Side-chain replacements in a minibinder against a Syntrophomonas wolfei nucleotidyltransferase domain

The binder covers a surface of helices, strands and loops in which exposed hydrophobic side chains lie among acidic and basic ones. This surface belongs to the polymerase beta nucleotidyltransferase domain-containing protein of Syntrophomonas wolfei, and the binder is a largely helical chain of 92 residues. All structures and binding effects described here are computed, and none has been measured.

Target sequence: MSTGLSEDILIQAVRLLPEEVYPDIYNYLNTLAEQLELQMPTIEDIKTQFRPVLEKYNISKAYLFGSYARGDHTIKSDIDIQILPLEGQAYLSFDEEFKLTKELNNISKIKVSVVQDDLKERVQKRVMEERVLIYER

Starting binder sequence: SRYHYDERNVRRYIRRQARRYLRRGGRDPALFTPIAVEEAMERFLNGDDDFGDFFDYYYEDDEDEEDEFSAIADRLLDAAFAAFLAEVAALQ

Predicted structure:
Amino acid sequence: MSTGLSEDILIQAVRLLPEEVYPDIYNYLNTLAEQLELQMPTIEDIKTQFRPVLEKYNISKAYLFGSYARGDHTIKSDIDIQILPLEGQAYLSFDEEFKLTKELNNISKIKVSVVQDDLKERVQKRVMEERVLIYER
Amino acid sequence: SRYHYDERNVRRYIRRQARRYLRRGGRDPALFTPIAVEEAMERFLNGDDDFGDFFDYYYEDDEDEEDEFSAIADRLLDAAFAAFLAEVAALQ
Repeated sequence: MSTGLSEDILIQAVRLLPEEVYPDIYNYLNTLAEQLELQMPTIEDIKTQFRPVLEKYNISKAYLFGSYARGDHTIKSDIDIQILPLEGQAYLSFDEEFKLTKELNNISKIKVSVVQDDLKERVQKRVMEERVLIYER
Repeated sequence: SRYHYDERNVRRYIRRQARRYLRRGGRDPALFTPIAVEEAMERFLNGDDDFGDFFDYYYEDDEDEEDEFSAIADRLLDAAFAAFLAEVAALQ
């Protein structure tokens, strides 16, 4: 487990190596980045993977937003999801939102962030402009 | 390896979570505390020193409001923060 590793620690480790191996390190990092980019899910992959989890909760819709919805995501990007309650009903409770988020993160290789629609006005407007429907009850 | 964190940032994060929990109708510390601690521990273990960017981006800043939730949020904070400290100590 890489708990405790940081960018600074990795840089220190590289500095201990002879410079003659730096091209090999660079090539390995590029190869790893390419492999990670190939593993990034498409929107259709996200829909298929997340549907079995989303349908277990009392939500009417879920939207992808952020960099995955815009298509400018990188290997560091989170998957950003907005969920809406059933029409006329209250928000998902704190524990239901937590459980949903944890389940999505358990099945996703990429960190998943979940919000409802109680966002500040500026952010909600931006989300509405870019969001893509990924689940509807 | 050792991790540094600012207790003020952890307290602020947990208190903001408590206020959001209360605004959504939550009232039970037994439901709040384990979740708040798990989320705070995740950020601590991942080296997230400031704890704050998520709330600042998505939600209105209400941390300075004096309202009906202030005393309850402080009690939720105190309990969850004590539990967080206990978990951090257990990693020693």

At the outset, the binder's first and second helices meet a helical patch of the target around Phe94, Glu97 and Phe98. Its third helix and the following loop lie against target Val115 and the stretch from Asp118 to Arg126. Every replacement is made in the binder, and each mutant is compared with the parent sequence, meaning the best design up to that point.

1. With tryptophan in place of Tyr58 and phenylalanine in place of Tyr59, predicted affinity falls. Tyr58, in the third helix, rests on target Phe65, Val115, Leu119 and Val123, and the larger tryptophan exchanges Val115 for Asp80. Phe59 reaches Val115 instead, while binder Phe54 loses it. A new salt bridge from binder Arg20 to target Asp118 evidently does not compensate. The bulkier ring may crowd this site, but the replacements are not tested separately. The parent sequence is kept.

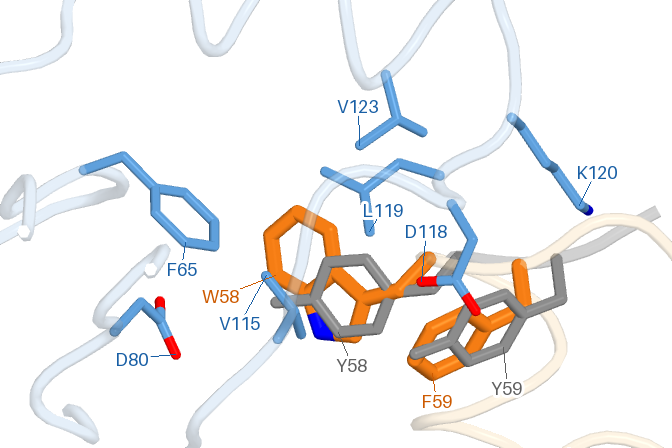
Tryptophan in place of Tyr58 and phenylalanine in place of Tyr59 near target Phe65, Asp80, Val115 and Leu119, with old side chains gray, new ones orange and target residues blue. Each close-up shows one of several predicted models, with close polar atoms joined by dashes; the text counts only contacts that most of the models share.

2. With phenylalanine in place of Tyr21 and methionine in place of Arg24, predicted affinity rises sharply. Both lie in the first helix. Phe21 keeps the contact with target Phe94, while Met24 gives up the arginine's salt bridges to target Glu97 and Asp118 and settles against Ser93 and Phe94. The binder shifts: its Arg20 now pairs with Asp118, and its Tyr57 takes over from Tyr58 the backbone hydrogen bond to target Lys120. A more hydrophobic cover for Phe94 plausibly explains the gain, though neither replacement can be credited alone. This mutant becomes the parent sequence.

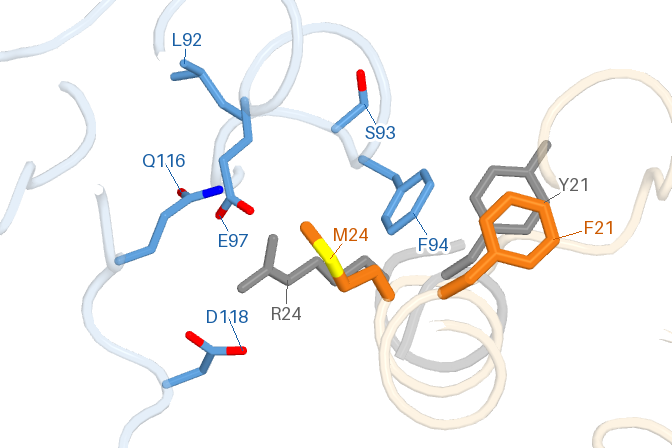
Phenylalanine in place of Tyr21 and methionine in place of Arg24, near target Ser93, Phe94, Glu97 and Asp118.

3. Alanine in place of Glu60 is predicted to be very damaging. In the parent sequence, this loop glutamate lies against target Lys120 and forms salt bridges with it and with Arg122. Alanine has neither the charge nor the reach to do so, which may be why the mutant cannot be placed reliably on the target.

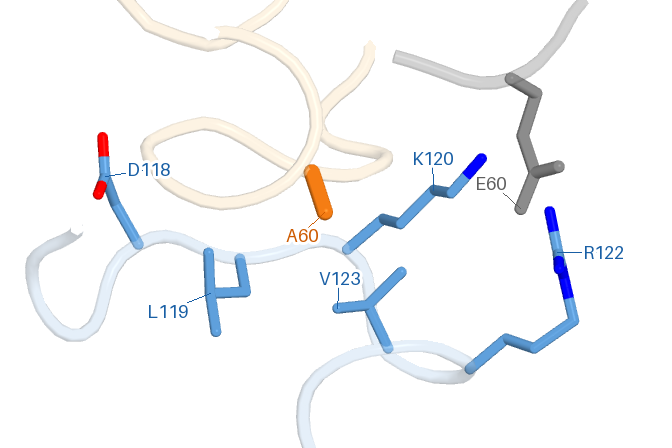
Alanine in place of Glu60, overlaid on the parent complex near target Lys120 and Arg122.

4. Arginine in place of Phe51 lowers predicted affinity. Neither side chain makes a lasting contact with the target from this loop, yet the binder moves. Its Met24 leaves target Ser93 and Phe94, and its Ile35 also leaves Phe94, although other first-helix residues gain contacts, including Gln17 with Phe94. Phe51 may help to support the binder's own structure.

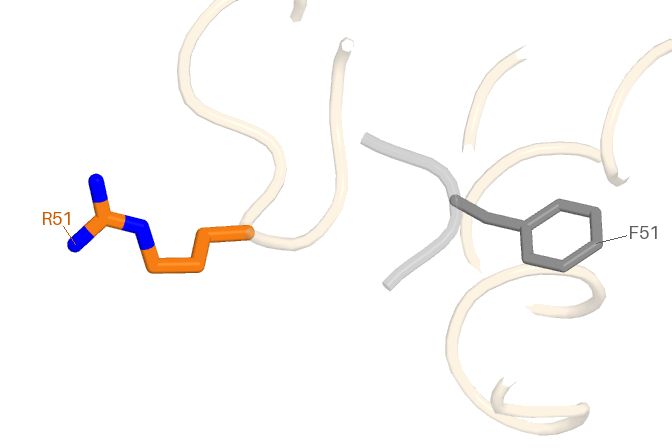
Arginine in place of Phe51, with the parent overlaid on the mutant and no target residue close enough to show.

5. With lysine in place of Arg43, predicted affinity falls steeply. Arg43, in the second helix, sits near the like charge of target Lys111, and the mutant has no dependable binding geometry. Since lysine is also positive, the contacts do not explain so large an effect.

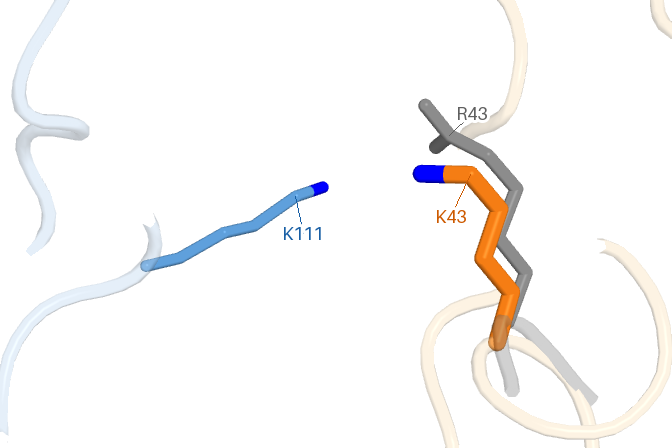
Lysine in place of Arg43, near target Lys111.

6. Lysine in place of Glu60 is predicted to be severely damaging, and no reliable complex emerges. The replacement puts a positive charge where the glutamate paired with target Lys120 and Arg122. Repulsion is likely, but the result with alanine suggests that losing the acid is harmful enough.

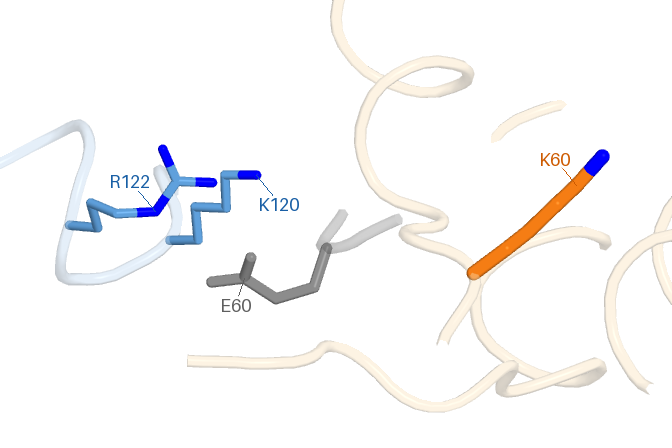
Lysine in place of Glu60, overlaid on the parent complex near target Lys120 and Arg122.

7. With leucine in place of Asp53 and glutamate in place of Phe54, predicted affinity falls a long way. Position 53 in the third helix has no persistent target contact in either form. Phe54, however, lies on target Val114 and Val115, a contact that glutamate does not maintain. The binder shifts, and its Glu60 loses the salt bridge to target Lys120. A charged group is a poor partner for valines, so position 54 is the likelier cause, though it is not isolated.

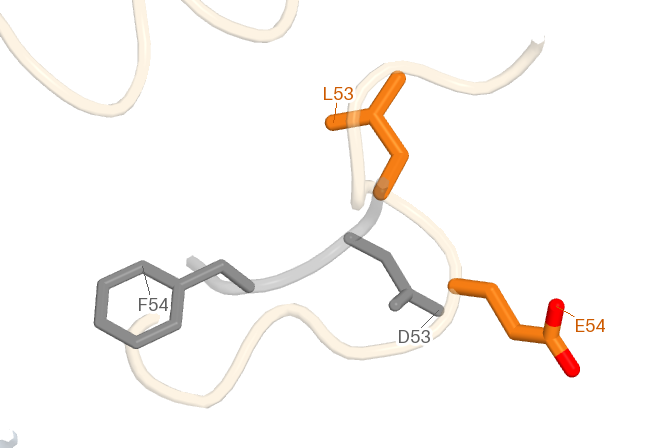
Leucine in place of Asp53 and glutamate in place of Phe54, with the parent overlaid on the mutant and no target residue in range.

8. Arginine in place of both Phe51 and Ala79 is predicted to be highly damaging. Neither the loop position nor the fourth-helix position holds a contact with the target, before or after, but binder Phe54 comes away from target Val115. The loss exceeds that with Arg51 alone, suggesting that Arg79 adds an indirect penalty.

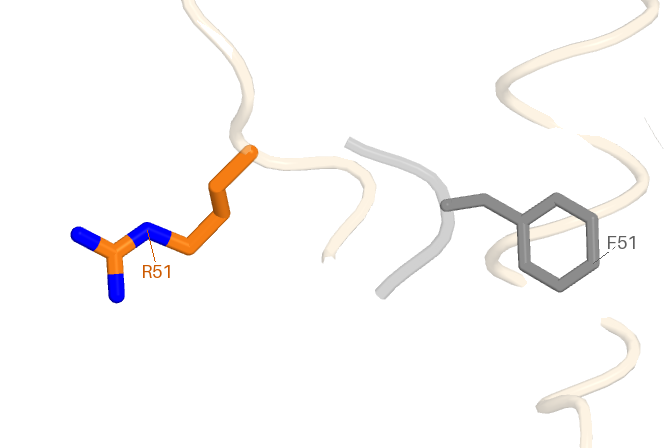
Arginine in place of Phe51, with the parent overlaid on the mutant and no target residue in range.

9. Glutamate in place of Asp49 is predicted to be advantageous. This loop residue keeps its charge, gains a methylene group and still makes no steady contact with the target. The differences appear in the third helix, where binder Tyr58 regains target Phe65 and Val123, leaves Asp118, and takes back from Tyr57 the backbone hydrogen bond to Lys120. The longer side chain may let the loop seat this helix better. The mutant is carried forward as the parent sequence.

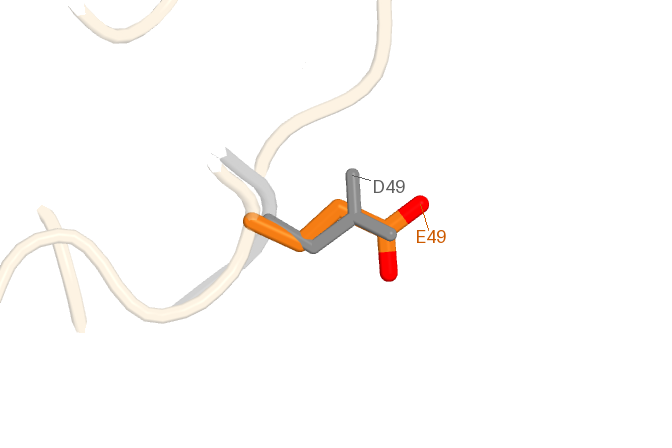
Glutamate in place of Asp49, with the parent overlaid on the mutant and no target residue in range.

10. With arginine in place of both Phe51 and Leu77, predicted affinity falls sharply. Neither original residue engages the target, so lost contacts cannot explain why the binder's placement becomes uncertain. Exchanging hydrophobic side chains for charged ones in the loop and fourth helix may disturb its fold.

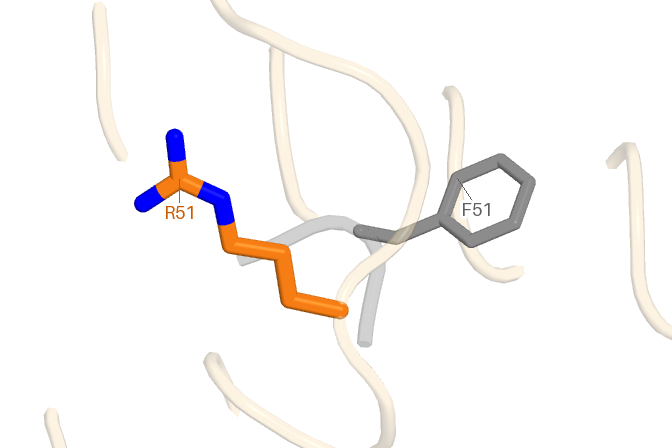
Arginine in place of Phe51, overlaid on the parent complex with no target residue in range.

11. Alanine in place of Glu60, now in the parent sequence carrying Glu49, is again predicted to be very damaging. Here the glutamate rests against target Lys120 without a defined salt bridge, yet its removal still leaves no convincing complex. A looser electrostatic attraction may be what matters.

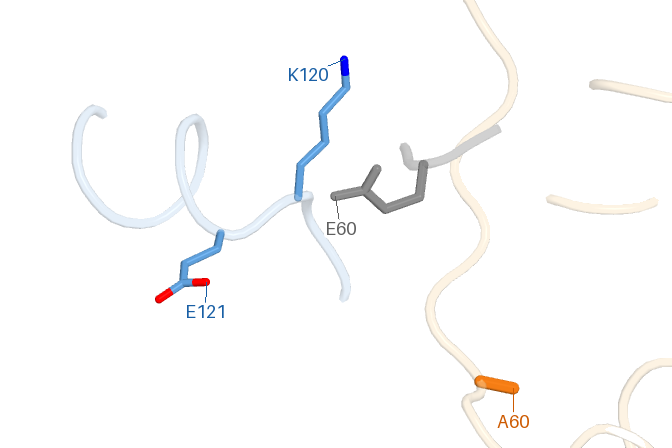
Alanine in place of Glu60, overlaid on the parent complex near target Lys120 and Glu121.

12. Asparagine in place of Arg20 brings a large fall in predicted affinity. From the first helix, the arginine forms salt bridges with target Glu97 and Asp118, linking the helical patch to the loop beside it. Asparagine is shorter and neutral, which probably accounts for the absence of a well-defined binding mode.

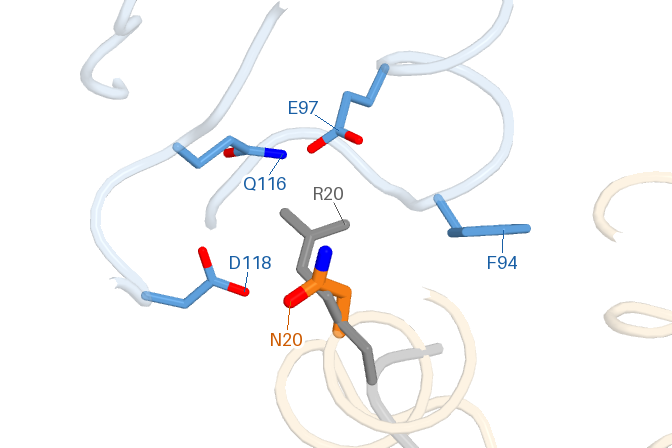
Asparagine in place of Arg20, near target Phe94, Glu97 and Asp118.

13. Arginine in place of Phe51, together with alanine in place of Glu60, is predicted to be strongly damaging. The mutant lacks the acid that meets target Lys120 and cannot be positioned with confidence. Each replacement is unfavorable alone, and combining them brings no rescue.

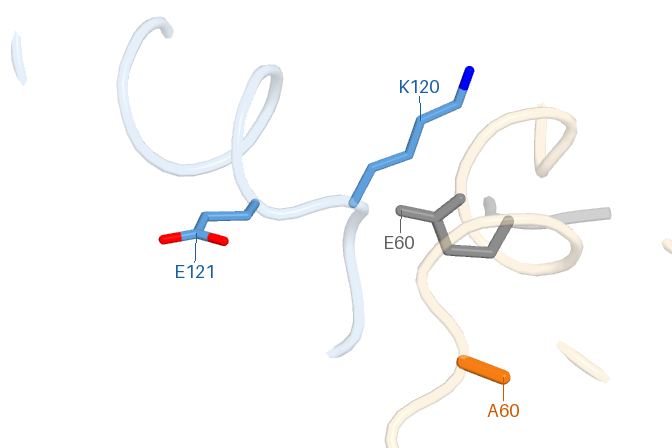
Alanine in place of Glu60, overlaid on the parent complex beside target Lys120 and Glu121.

14. With alanine in place of Asn9 and tyrosine in place of Phe81, predicted affinity falls greatly. These residues, in the first and fourth helices, have no regular contact with the target, yet the modelled complex becomes unreliable. The interface offers no explanation, and the two effects cannot be separated.

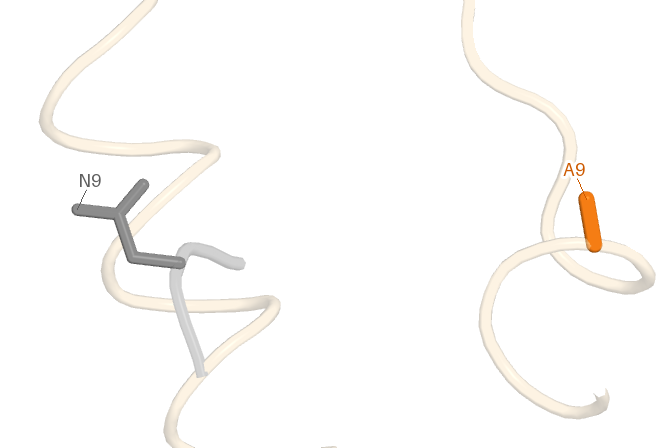
Alanine in place of Asn9, overlaid on the parent complex with no target residue in range.

15. Arginine in place of Phe21 is predicted to be very damaging. The ring of Phe21 lies on target Phe94, as that of the original tyrosine did, whereas the mutant finds no dependable position. A flexible, charged side chain is presumably a poor substitute for an aromatic ring in this hydrophobic cluster.

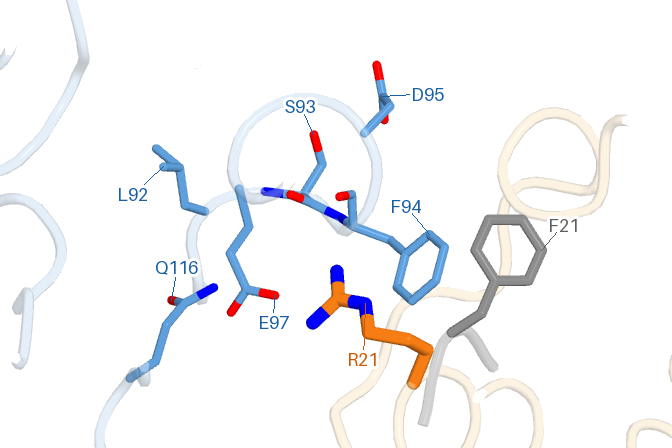
Arginine in place of Phe21, overlaid on the parent complex near target Ser93, Phe94 and Glu97.

16. With arginine in place of Asn46 and alanine in place of Glu60, predicted affinity falls steeply. Position 46, in the second helix, makes no lasting target contact with either side chain. The binder shifts, and Ala60 does not keep the glutamate's contact with target Lys120. The alanine could account for the loss by itself, so little is learned about Arg46.

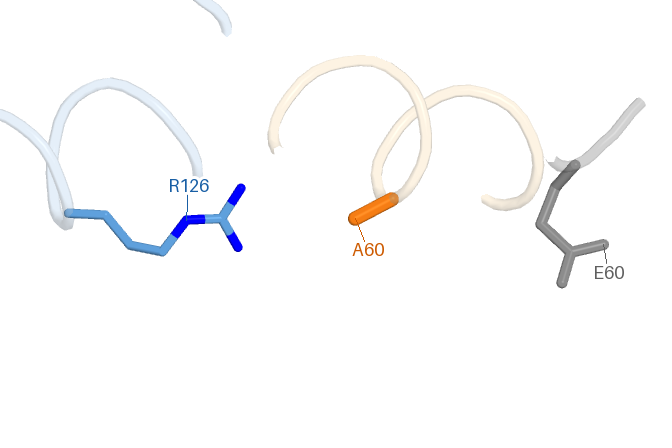
Alanine in place of Glu60 near target Arg126, with the parent overlaid on the mutant.

17. Valine in place of Ile35, combined with arginine in place of Glu60, is predicted to be severely damaging. Ile35, in the second helix, fits against target Phe94, Asp95 and Phe98, and the smaller valine may fill that space less well. Arg60 reverses the charge beside target Lys120. No trustworthy complex results, and the valine's share of the loss is unknown.

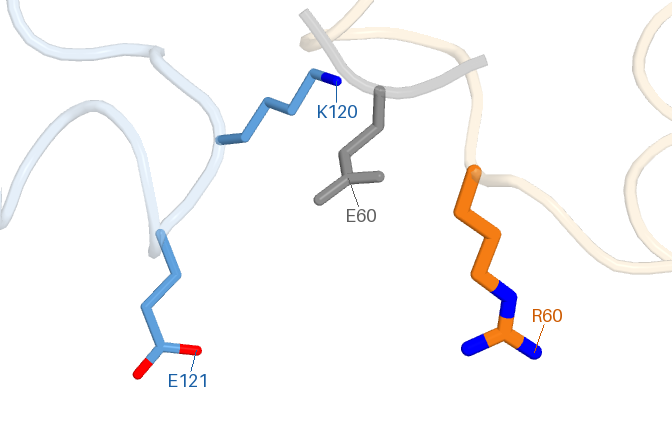
Arginine in place of Glu60, overlaid on the parent complex near target Lys120 and Glu121.

18. With isoleucine in place of Phe21 and asparagine in place of Glu38, predicted affinity falls heavily. Isoleucine is hydrophobic but offers no flat ring to target Phe94. Glu38, in the second helix, lies along target Phe98 and forms a salt bridge with Lys102 that a neutral asparagine cannot make. Either change could explain why the binding geometry is left unresolved.

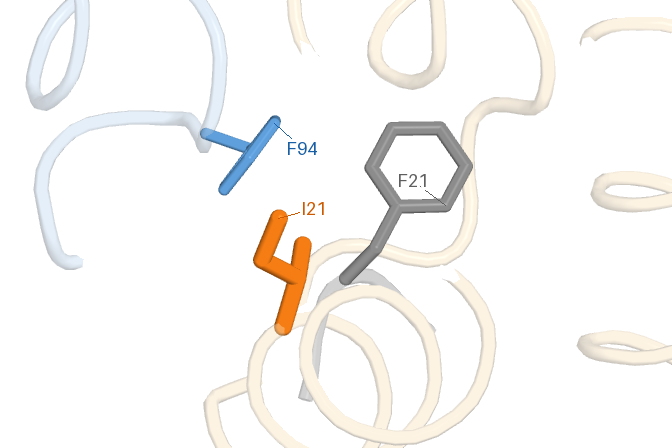
Isoleucine in place of Phe21, near target Phe94.

19. Aspartate in place of Glu60 is predicted to be tolerated, with affinity about unchanged. The shorter acid only grazes target Lys120, yet it avoids the losses seen with alanine and lysine. Negative charge therefore seems to matter more here than close packing. With no clear gain, the parent sequence is retained.

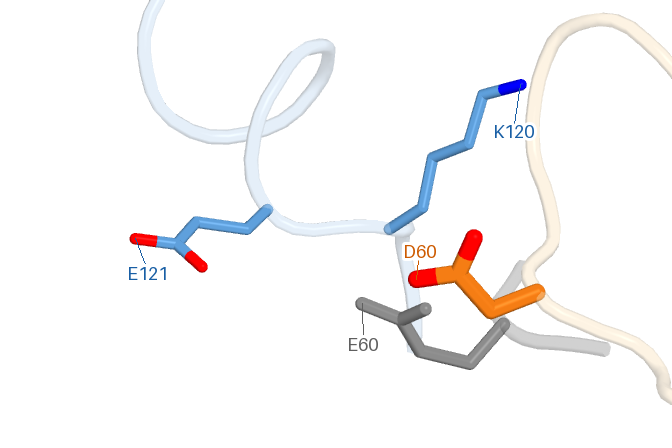
Aspartate in place of Glu60, near target Lys120 and Glu121.

The best design overall is mutant 9, which carries Phe21, Met24 and Glu49. Its predicted affinity is far higher than that of the starting binder, and its interface is modelled with confidence.

Final binder sequence: SRYHYDERNVRRYIRRQARRFLRMGGRDPALFTPIAVEEAMERFLNGDEDFGDFFDYYYEDDEDEEDEFSAIADRLLDAAFAAFLAEVAALQ

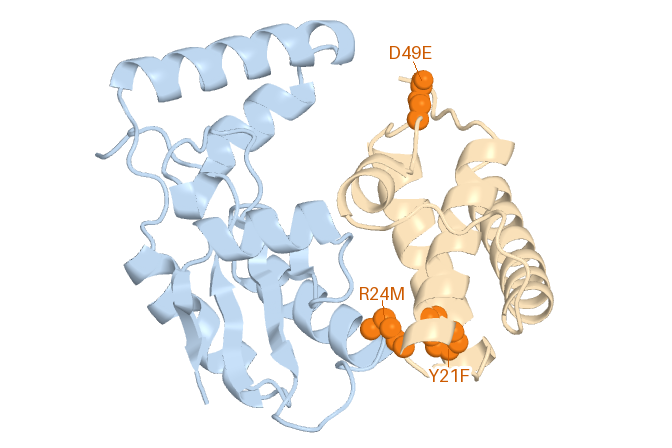
The whole final complex, with the target pale blue, the binder pale orange and the side chains that differ from the start as orange spheres.

The predictions favor a binder that covers two hydrophobic areas of this target and matches the charges at their edges. Target Phe94 and Phe98 are best met by an aromatic ring at binder position 21, together with Met24, Phe32 and Ile35, while Glu38 and Glu39 lie along Phe98. The second area, formed by target Phe65, Val115, Leu119 and Val123, takes the aromatic side chains of binder Phe54, Tyr57, Tyr58 and Tyr59, with backbone hydrogen bonds to target Lys120. Several of these binder residues are changed only in pairs or not at all, so their individual importance is inferred from the structure.

Among the charges, the predictions favor arginine at binder position 20 facing target Glu97 and Asp118, and glutamate or aspartate at position 60 near target Lys120. Binder Glu38 also pairs with target Lys102. They disfavor removing or reversing the charge at 60, shortening and neutralizing Arg20, and putting arginine at 21 and, less certainly, an acid at 54 or tryptophan at 58. Outside the main contacts, they favor glutamate at 49 and keeping Arg43 and Phe51, where replacements lower predicted affinity even though neither residue packs against the target.